# Mutating an antibody Fv against a bacterial YdhG-like protein

The target was a bacterial YdhG-like domain-containing protein: MTSPAHQAIIDKIDPQKRQEIQQLHDLITSIVPDWEQWETKGIMGWGRYSYQGSSKACSGEWFHIGLSANKTGLSVYIIPSDENGMLPEQAKDKLGVASIGKSCIRTKSITKLNLPELEKLLKQAKSIIDS

The starting Fv, numbered sequentially along each chain, was: VH: QVQLQHSGGGLEQPGGSLRISCAASGFPYSHSDSSWVRQAPGKGLQWVSTIRASGGSTHYADSVRGRFTVSRDTSKNMVYLQMNSLRVEDTALYYCVKDQPPHPFWGQGTLVTVSS VL: DIQMTQSPATLSVSPGETVTLSCRASQSINDYLAWYRHKAGQAPMILVSGFGFRASGAPARFSGSGYGTEFTLTITSLQSEDFAVYYCLQDYGNRLTFGQGTKVEVK

The predicted pose of the binder on its target:
Amino acid sequence: MTSPAHQAIIDKIDPQKRQEIQQLHDLITSIVPDWEQWETKGIMGWGRYSYQGSSKACSGEWFHIGLSANKTGLSVYIIPSDENGMLPEQAKDKLGVASIGKSCIRTKSITKLNLPELEKLLKQAKSIIDS
Amino acid sequence: QVQLQHSGGGLEQPGGSLRISCAASGFPYSHSDSSWVRQAPGKGLQWVSTIRASGGSTHYADSVRGRFTVSRDTSKNMVYLQMNSLRVEDTALYYCVKDQPPHPFWGQGTLVTVSS
Amino acid sequence: DIQMTQSPATLSVSPGETVTLSCRASQSINDYLAWYRHKAGQAPMILVSGFGFRASGAPARFSGSGYGTEFTLTITSLQSEDFAVYYCLQDYGNRLTFGQGTKVEVK
């Protein structure tokens, strides 16, 4: 279900966006129900991994899947990669009306997304991590 | 521990060839884009080339296109830059950069000097 | 290629001041812009990644903003280690470009 950390973020999101965020949150959680829910930098994260760079300043923790909202729209982050790279950029022509980066899908509204394709990417990310 | 270890730098004459390499270890995901960035003495940072994770597509700055070739060996986590037809203006500190979230990771660089 | 123009070229300031550095792209790059601090003898340090996020190792005094063609890096309460050269980098397409740099030096 929704952790206290995620609920606190959802409660602060602009009411006009909250319903769409809740729908995306439900979708992600249904796919990765056993992944840790946590937050970093205002982003709701599923899964946690550590990285250690050449110094402590280049080390930290990050999420495998992330969700955030701001006044310009909604962002879904999908970090795991396969042999062809990061999953969002591989699907950029399939996701509907969205701005697609390497690991980020941004849209003004979920009504403009191809939700079946998004679900496919989320399941791929689960498979990469849980294998 | 994430590491990008450089090798292969040195001194070469104009028109010569040199290969530099970068070994990656300790990264949480094995497939990510790799780039070469250089800094000539007294100059700013300049992008040189990128090899994409998918399909190995390669991209080059205009100043090096046709002379430099980026490649990789994914089984060894190695990235290479083959530098042919070297020019004095290719003298620089060459960094390898691995673009893996949450942010790119940089090596310490290897020096390439081209002079007669 | 997309040209990245940084201003000012040099900024002379005192420790503790708040400064804003600018970067302009020759065409829209959405928010695919990163900021780096580069001190002599060290690898460049990322401060702000694409999407405006402060990098995990970057001090809280750094913040980035912008969209499209105009971008800024704000440094509140400059520290001694902040006297360095700063670069913006666009990562919009397959070809990356750096700005020419802004040198921040002590007044």

All structures and binding effects here were computed, and only experiments could confirm them.

## Heavy Y29R + P101I, light N30H + S56L

Heavy Tyr29, in CDR-H1, lay against target Tyr49, His64, Ile79 and Pro80, and heavy Pro101, in CDR-H3, against target Ile79 and Met86. Light Asn30 grazed target Ser99, while light Ser56 hydrogen-bonded to target Tyr51. The variant scored far below the start. It could not be placed reliably, though putting arginine in a largely nonpolar site was a plausible cause.

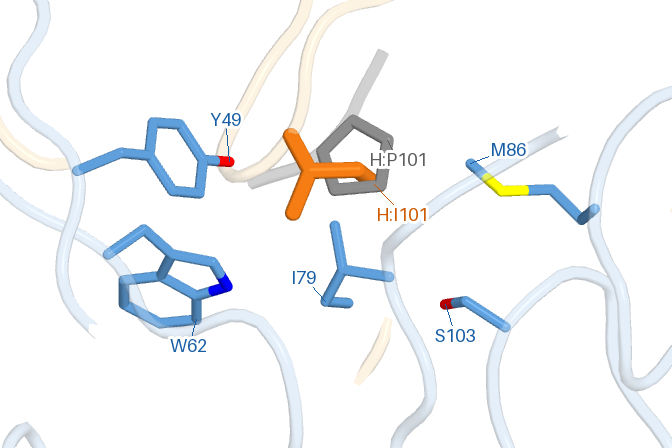
Heavy P101I near target Tyr49, Ile79 and Met86, with the old side chain gray, the new orange and the target blue. Throughout, dashed lines are the polar contacts of just the one model drawn; the text goes by what most predictions agree on, which may be fewer bonds.

## Heavy D99N + P102A + F105S, light F51I

In CDR-H3, heavy Asp99 paired with target Lys102, heavy Pro102 touched target Tyr51 and Trp62, and heavy Phe105 shared that tyrosine. Light Phe51 met target Cys104 and Arg106. Predicted affinity fell. Only the new alanine held a steady contact, with target Trp62, so lost charge pairing and aromatic packing probably contributed.

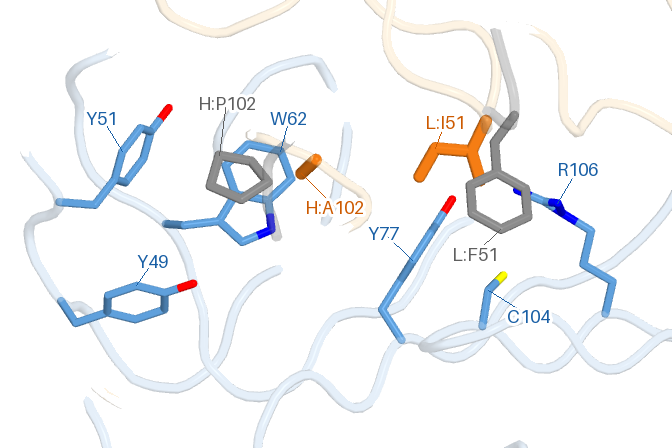
Heavy P102A and light F51I near target Tyr51, Trp62 and Arg106.

## Heavy D33N + S54A, light Y32K + F53I

Heavy Asp33 formed a salt bridge with target Lys102, and heavy Ser54 hydrogen-bonded to target Asn84. Light Tyr32 bonded to the target backbone at Ile100 and Gly101, and light Phe53 covered target Ile43 and Tyr77. This was a poorer predicted binder. Those polar links disappeared, as did light Asp31's bridge to target Arg106, which may explain the decline.

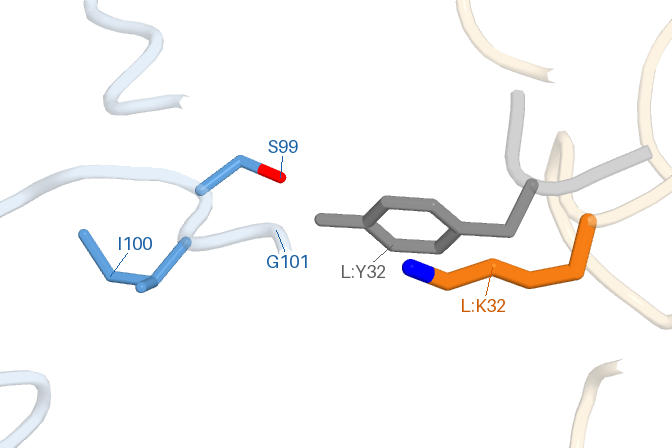
Light Y32K beside target Ser99, Ile100 and Gly101.

## Heavy P102N, light D31Y + Y32H + D91E

Light Asp31 and Asp91 paired with target Arg106 and Lys102, respectively. Light Tyr32 held the target backbone, and heavy Pro102 rested on target aromatic rings. The variant came out far behind in the prediction, with no dependable structure to show why.

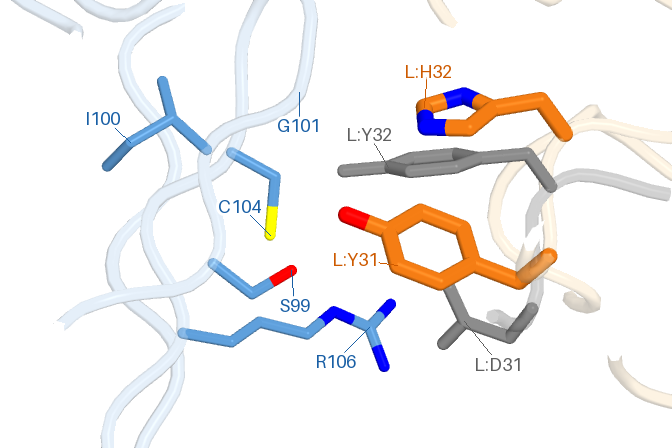
Light D31Y + Y32H near target Ile100, Gly101 and Arg106.

## Heavy Q100F + P102W, light D31Y + F53K

Heavy Gln100 only brushed target Met86, whereas heavy Pro102 and light Phe53 made nonpolar contacts and light Asp31 bridged to target Arg106. Predicted affinity fell sharply. The binding arrangement was uncertain; two added aromatic side chains may have crowded CDR-H3.

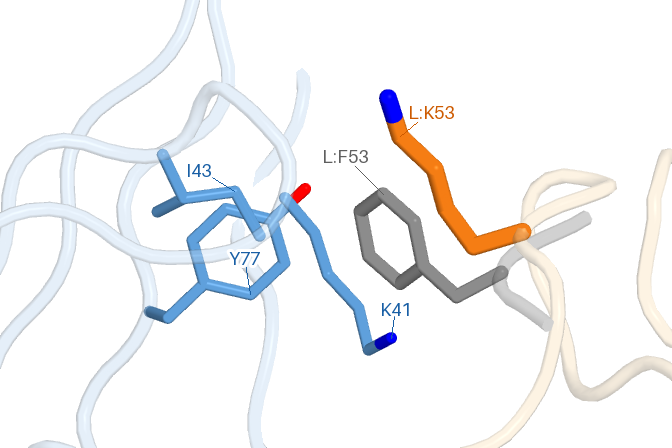
Light F53K, overlaid on the earlier design's pose, near target Lys41, Ile43 and Tyr77.

## Heavy S54A + D99T, light N30D + F53A

Heavy Ser54 bonded to target Asn84, and heavy Asp99 to target Lys102. Light Asn30 skimmed target Ser99, and light Phe53 leaned on target Ile43 and Tyr77. The variant scored above the start and became the working design.

All the new residues made only glancing contacts. Elsewhere, heavy Tyr29 reached target Ile129, heavy His103 met target Cys58, and heavy Asp33 no longer sat close to target Glu89. Better packing and less repulsion may have helped, but no single mutation could be credited.

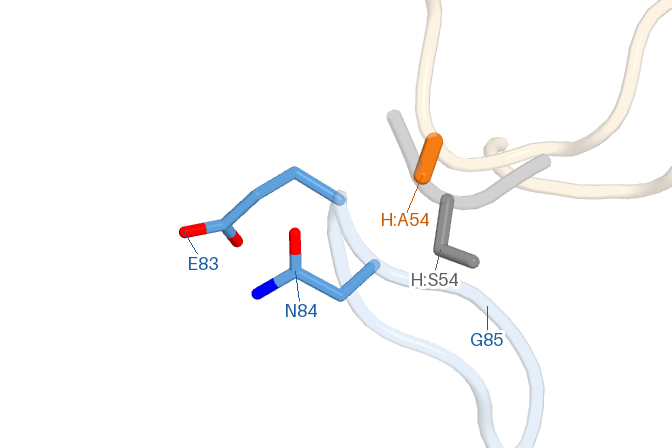
Heavy S54A beside target Glu83, Asn84 and Gly85.

## Light L33P

Light Leu33, in CDR-L1, had no lasting contact with the target. With proline there, predicted affinity rose, and the mutation was carried forward. Proline also stayed clear of the target, but light Asp30 gained packing against target Ser99 and a backbone hydrogen bond with target Arg106, while light Asp91 regained its salt bridge to target Lys102. Because proline restricts the backbone, it may have held the loop in a useful shape.

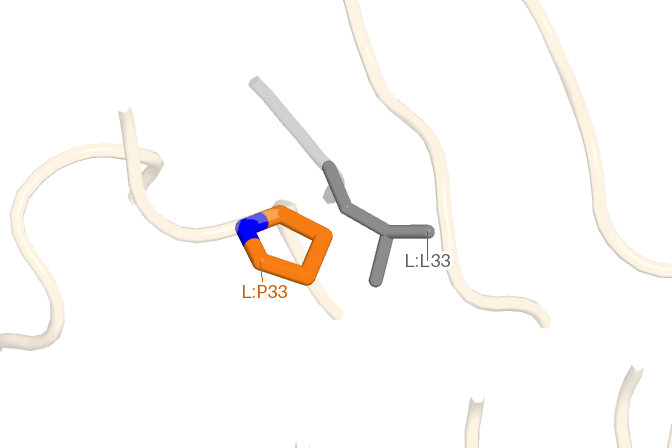
Light L33P, with no target residue near enough to draw.

## Heavy F105S, light D30Q + F51W + G93S

Heavy Phe105 touched target Tyr51, and light Phe51 now nestled among target Trp62, Tyr77 and Ile79. Light Asp30 bonded to target Ser99, and light Gly93 to target Lys102. The result was a much poorer predicted binder. Glutamine and tryptophan preserved most contacts, but both serines largely let go and light Asp91 lost its salt bridge, making those losses the likelier causes.

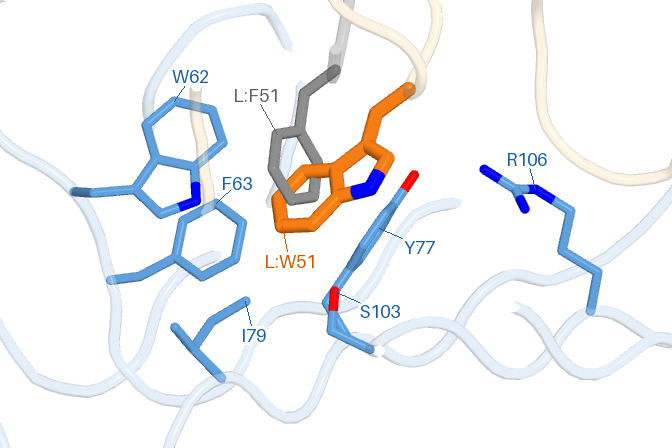
Light F51W among target Trp62, Tyr77, Ile79 and Ser103.

## Heavy H31Y + P104D, light G52L

Heavy His31 made a backbone hydrogen bond with target Ser81 and lay along target Asp82 and Glu83. Neither heavy Pro104 nor light Gly52 steadily touched the target. This variant came out ahead in the prediction and became the working design.

Tyrosine kept histidine's contacts and added packing against target Ser81. In the framework, heavy Gln1 bonded to target Gly53 and light Tyr67 met target Thr72. The larger ring plausibly covered the target loop better, although the other mutations could have acted indirectly.

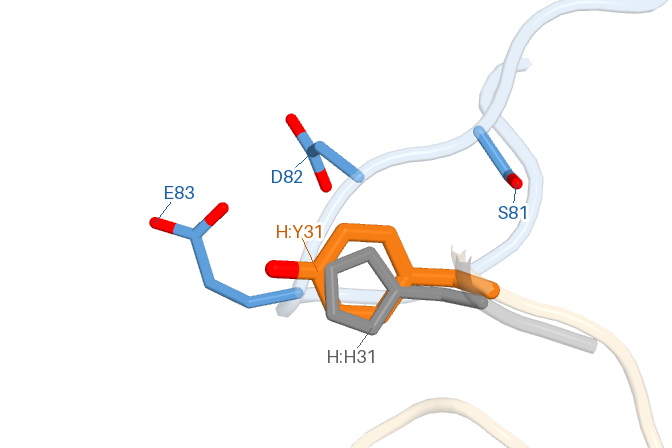
Heavy H31Y alongside target Ser81, Asp82 and Glu83.

## Heavy S32G

Heavy Ser32, in CDR-H1, had no steady target partner. The variant scored about level with the working design and was not kept. Glycine found no partner either, and light Tyr67 left target Thr72, suggesting that this contact mattered little.

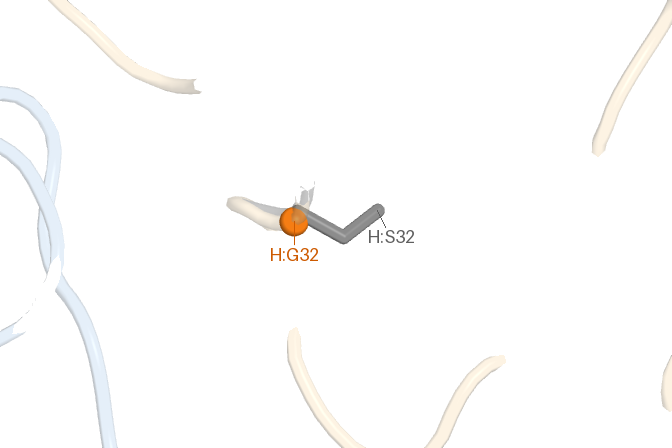
Heavy S32G, with no target residue within drawing range.

## Heavy Y31H + Q100G, light D31G + L96F

Heavy Tyr31 covered target Ser81 through Glu83, and heavy Gln100 now hydrogen-bonded to target Ile79 and Ser81. Light Asp31 touched target Gly101, while light Leu96 made no steady contact. Predicted affinity fell steeply. Histidine covered less of the loop, and glutamine's bonds vanished. The new glycines may also have loosened their loops.

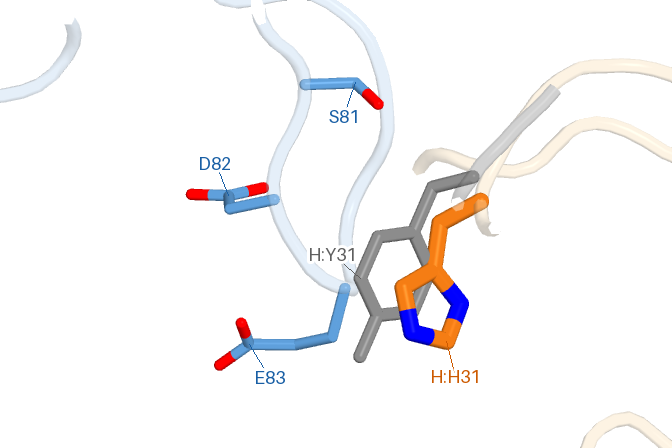
Heavy Y31H next to target Ser81, Asp82 and Glu83.

## Heavy Y29W + T99N, light A53I + D91N

Heavy Tyr29 hydrogen-bonded to target His64, and heavy Thr99 grazed target Met86. Light Ala53 touched target Lys41, and light Asp91 paired with target Lys102. The variant scored below the working design. Tryptophan retained tyrosine's packing without its hydrogen bond, and light Asn91 replaced the salt bridge with a hydrogen bond, suggesting that shape alone could not substitute for the polar chemistry.

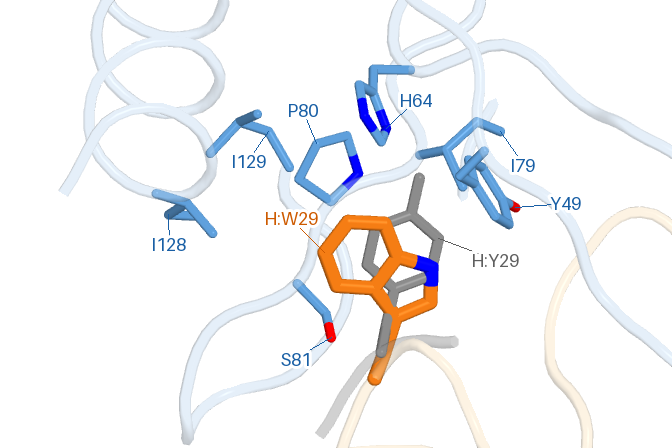
Heavy Y29W among target Tyr49, His64, Ile79 and Ile129.

## Heavy Y29V + P101Y + P102V

Heavy Tyr29 filled its site by target His64, heavy Pro101 touched target Met86 and Lys102, and heavy Pro102 met target Trp62 and Ile79. In the prediction, this combination came out far behind. Heavy Val29 lost contact, the antibody shifted, and heavy Gln1 and Val2 released target Gly53 and Gln52. Replacing both prolines probably reshaped CDR-H3, despite new packing by heavy Tyr101.

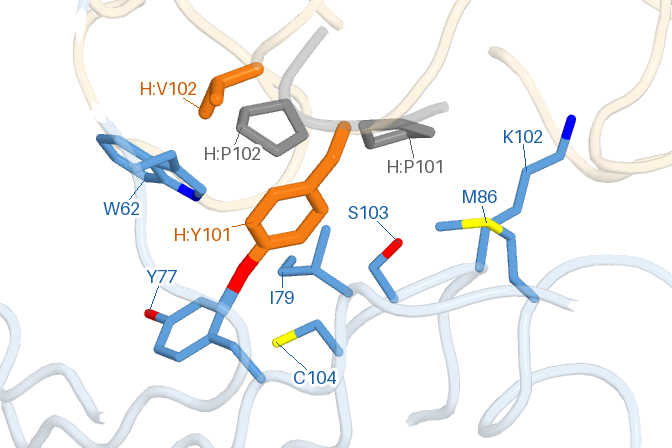
Heavy P101Y + P102V near target Trp62, Tyr77, Ile79 and Met86.

## Heavy A54S + T99D, light D30G + A53F

Heavy Ala54 touched target Asn84, heavy Thr99 brushed target Met86, and light Ala53 met target Lys41; all reverted to their starting residues. Light Asp30 bonded to target Ser99 and Arg106. The variant scored far below the working design. Although heavy Asp99 recovered its salt bridge, light Gly30 made no hydrogen bonds and heavy Asp33 again approached target Glu89. That hinted at light Asp30's value without isolating it.

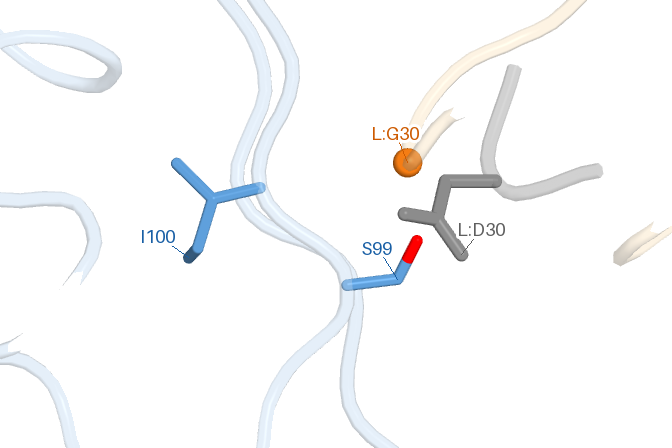
Light D30G beside target Ser99 and Ile100.

## Heavy Y31Q, light G50S + F51M

Heavy Tyr31 spanned target Ser81 through Glu83. In CDR-L2, light Gly50 skimmed target Arg106, and light Phe51 contacted target Trp62, Tyr77 and Ile79. The mutations gave a poorer predicted binder. Glutamine kept the backbone bond but packed only against target Glu83, and methionine missed target Ile79. Flexible chains seemed to cover these surfaces less well than rings.

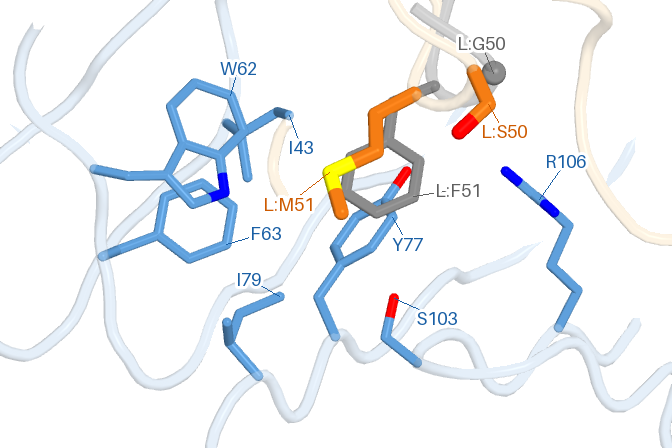
Light G50S + F51M near target Trp62, Tyr77, Ile79 and Arg106.

## Heavy Y29G + R52K, light R54I

Heavy Tyr29 sat against target Tyr49 and His64, heavy Arg52 bridged to target Glu89, and light Arg54 faced the like-charged target Lys41. Predicted affinity fell a long way. Isoleucine removed that repulsion, but glycine made no contact, lysine lost the bridge, and light Phe51 left its aromatic patch. Those losses apparently outweighed any relief.

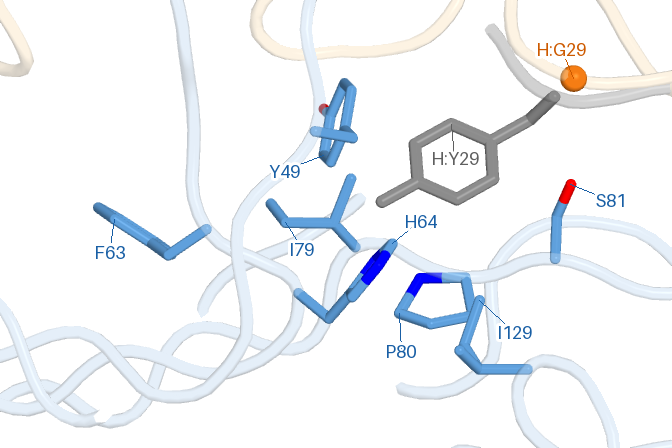
Heavy Y29G near target Tyr49, His64, Ile79 and Pro80.

## Heavy P28V + Y29S, light F51E

Heavy Pro28 and Tyr29 both leaned on target Tyr49, while light Phe51 occupied the patch around target Trp62. This variant came out far behind in the prediction. Both heavy positions lost contact, and glutamate turned toward target Ser103, Cys104 and Arg106, probably because its charge suited the nonpolar patch poorly.

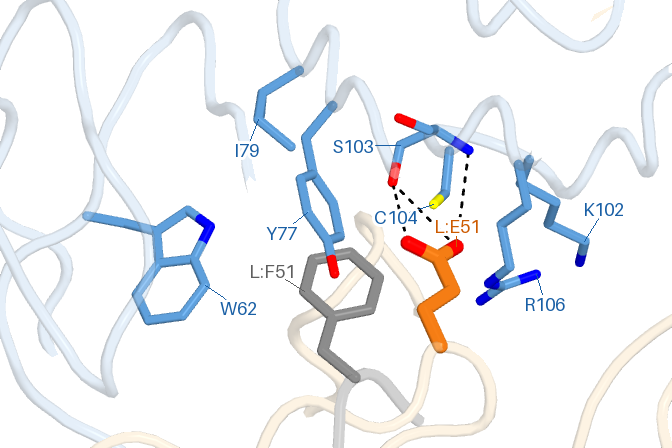
Light F51E near target Trp62, Tyr77, Ser103 and Arg106.

## Heavy H31Y + S54A + D99T + P104D, light N30D + L33P + G52L + F53A

The best design carried these mutations and scored far above the start: VH: QVQLQHSGGGLEQPGGSLRISCAASGFPYSYSDSSWVRQAPGKGLQWVSTIRAAGGSTHYADSVRGRFTVSRDTSKNMVYLQMNSLRVEDTALYYCVKTQPPHDFWGQGTLVTVSS VL: DIQMTQSPATLSVSPGETVTLSCRASQSIDDYPAWYRHKAGQAPMILVSGFLARASGAPARFSGSGYGTEFTLTITSLQSEDFAVYYCLQDYGNRLTFGQGTKVEVK

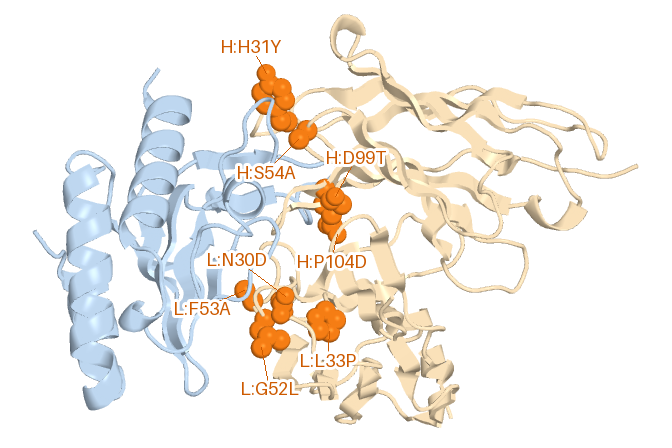
The final complex, with the target pale blue, the binder pale orange and the mutated side chains as orange spheres.

## What this target wanted from a binder

The predictions favored rings at the main packing sites: heavy Tyr29 against target Tyr49 and Ile79, with a hydrogen bond to target His64; heavy Tyr31 along target Ser81 through Glu83; and light Phe51 among target Trp62, Tyr77 and Ile79. In CDR-H3, they favored keeping heavy Gln100 for hydrogen bonds, heavy Pro101 and Pro102 for compact packing, and heavy Phe105 against target Tyr51.

The preferred charge pattern put heavy Asp33 and light Asp91 beside target Lys102, and heavy Arg52 beside target Glu89. Light Asp30 supplied hydrogen bonds, apparently helped by light Pro33, the only gain traced to a single mutation. An acid at heavy position 99 and a ring at light position 53 appeared dispensable.

Since most mutations came in groups, the warnings remained inferences. The predictions disfavored small or charged replacements for the key rings, glycine at hydrogen-bonding positions, replacing the contacting CDR-H3 prolines, and bringing heavy Asp33 close to target Glu89.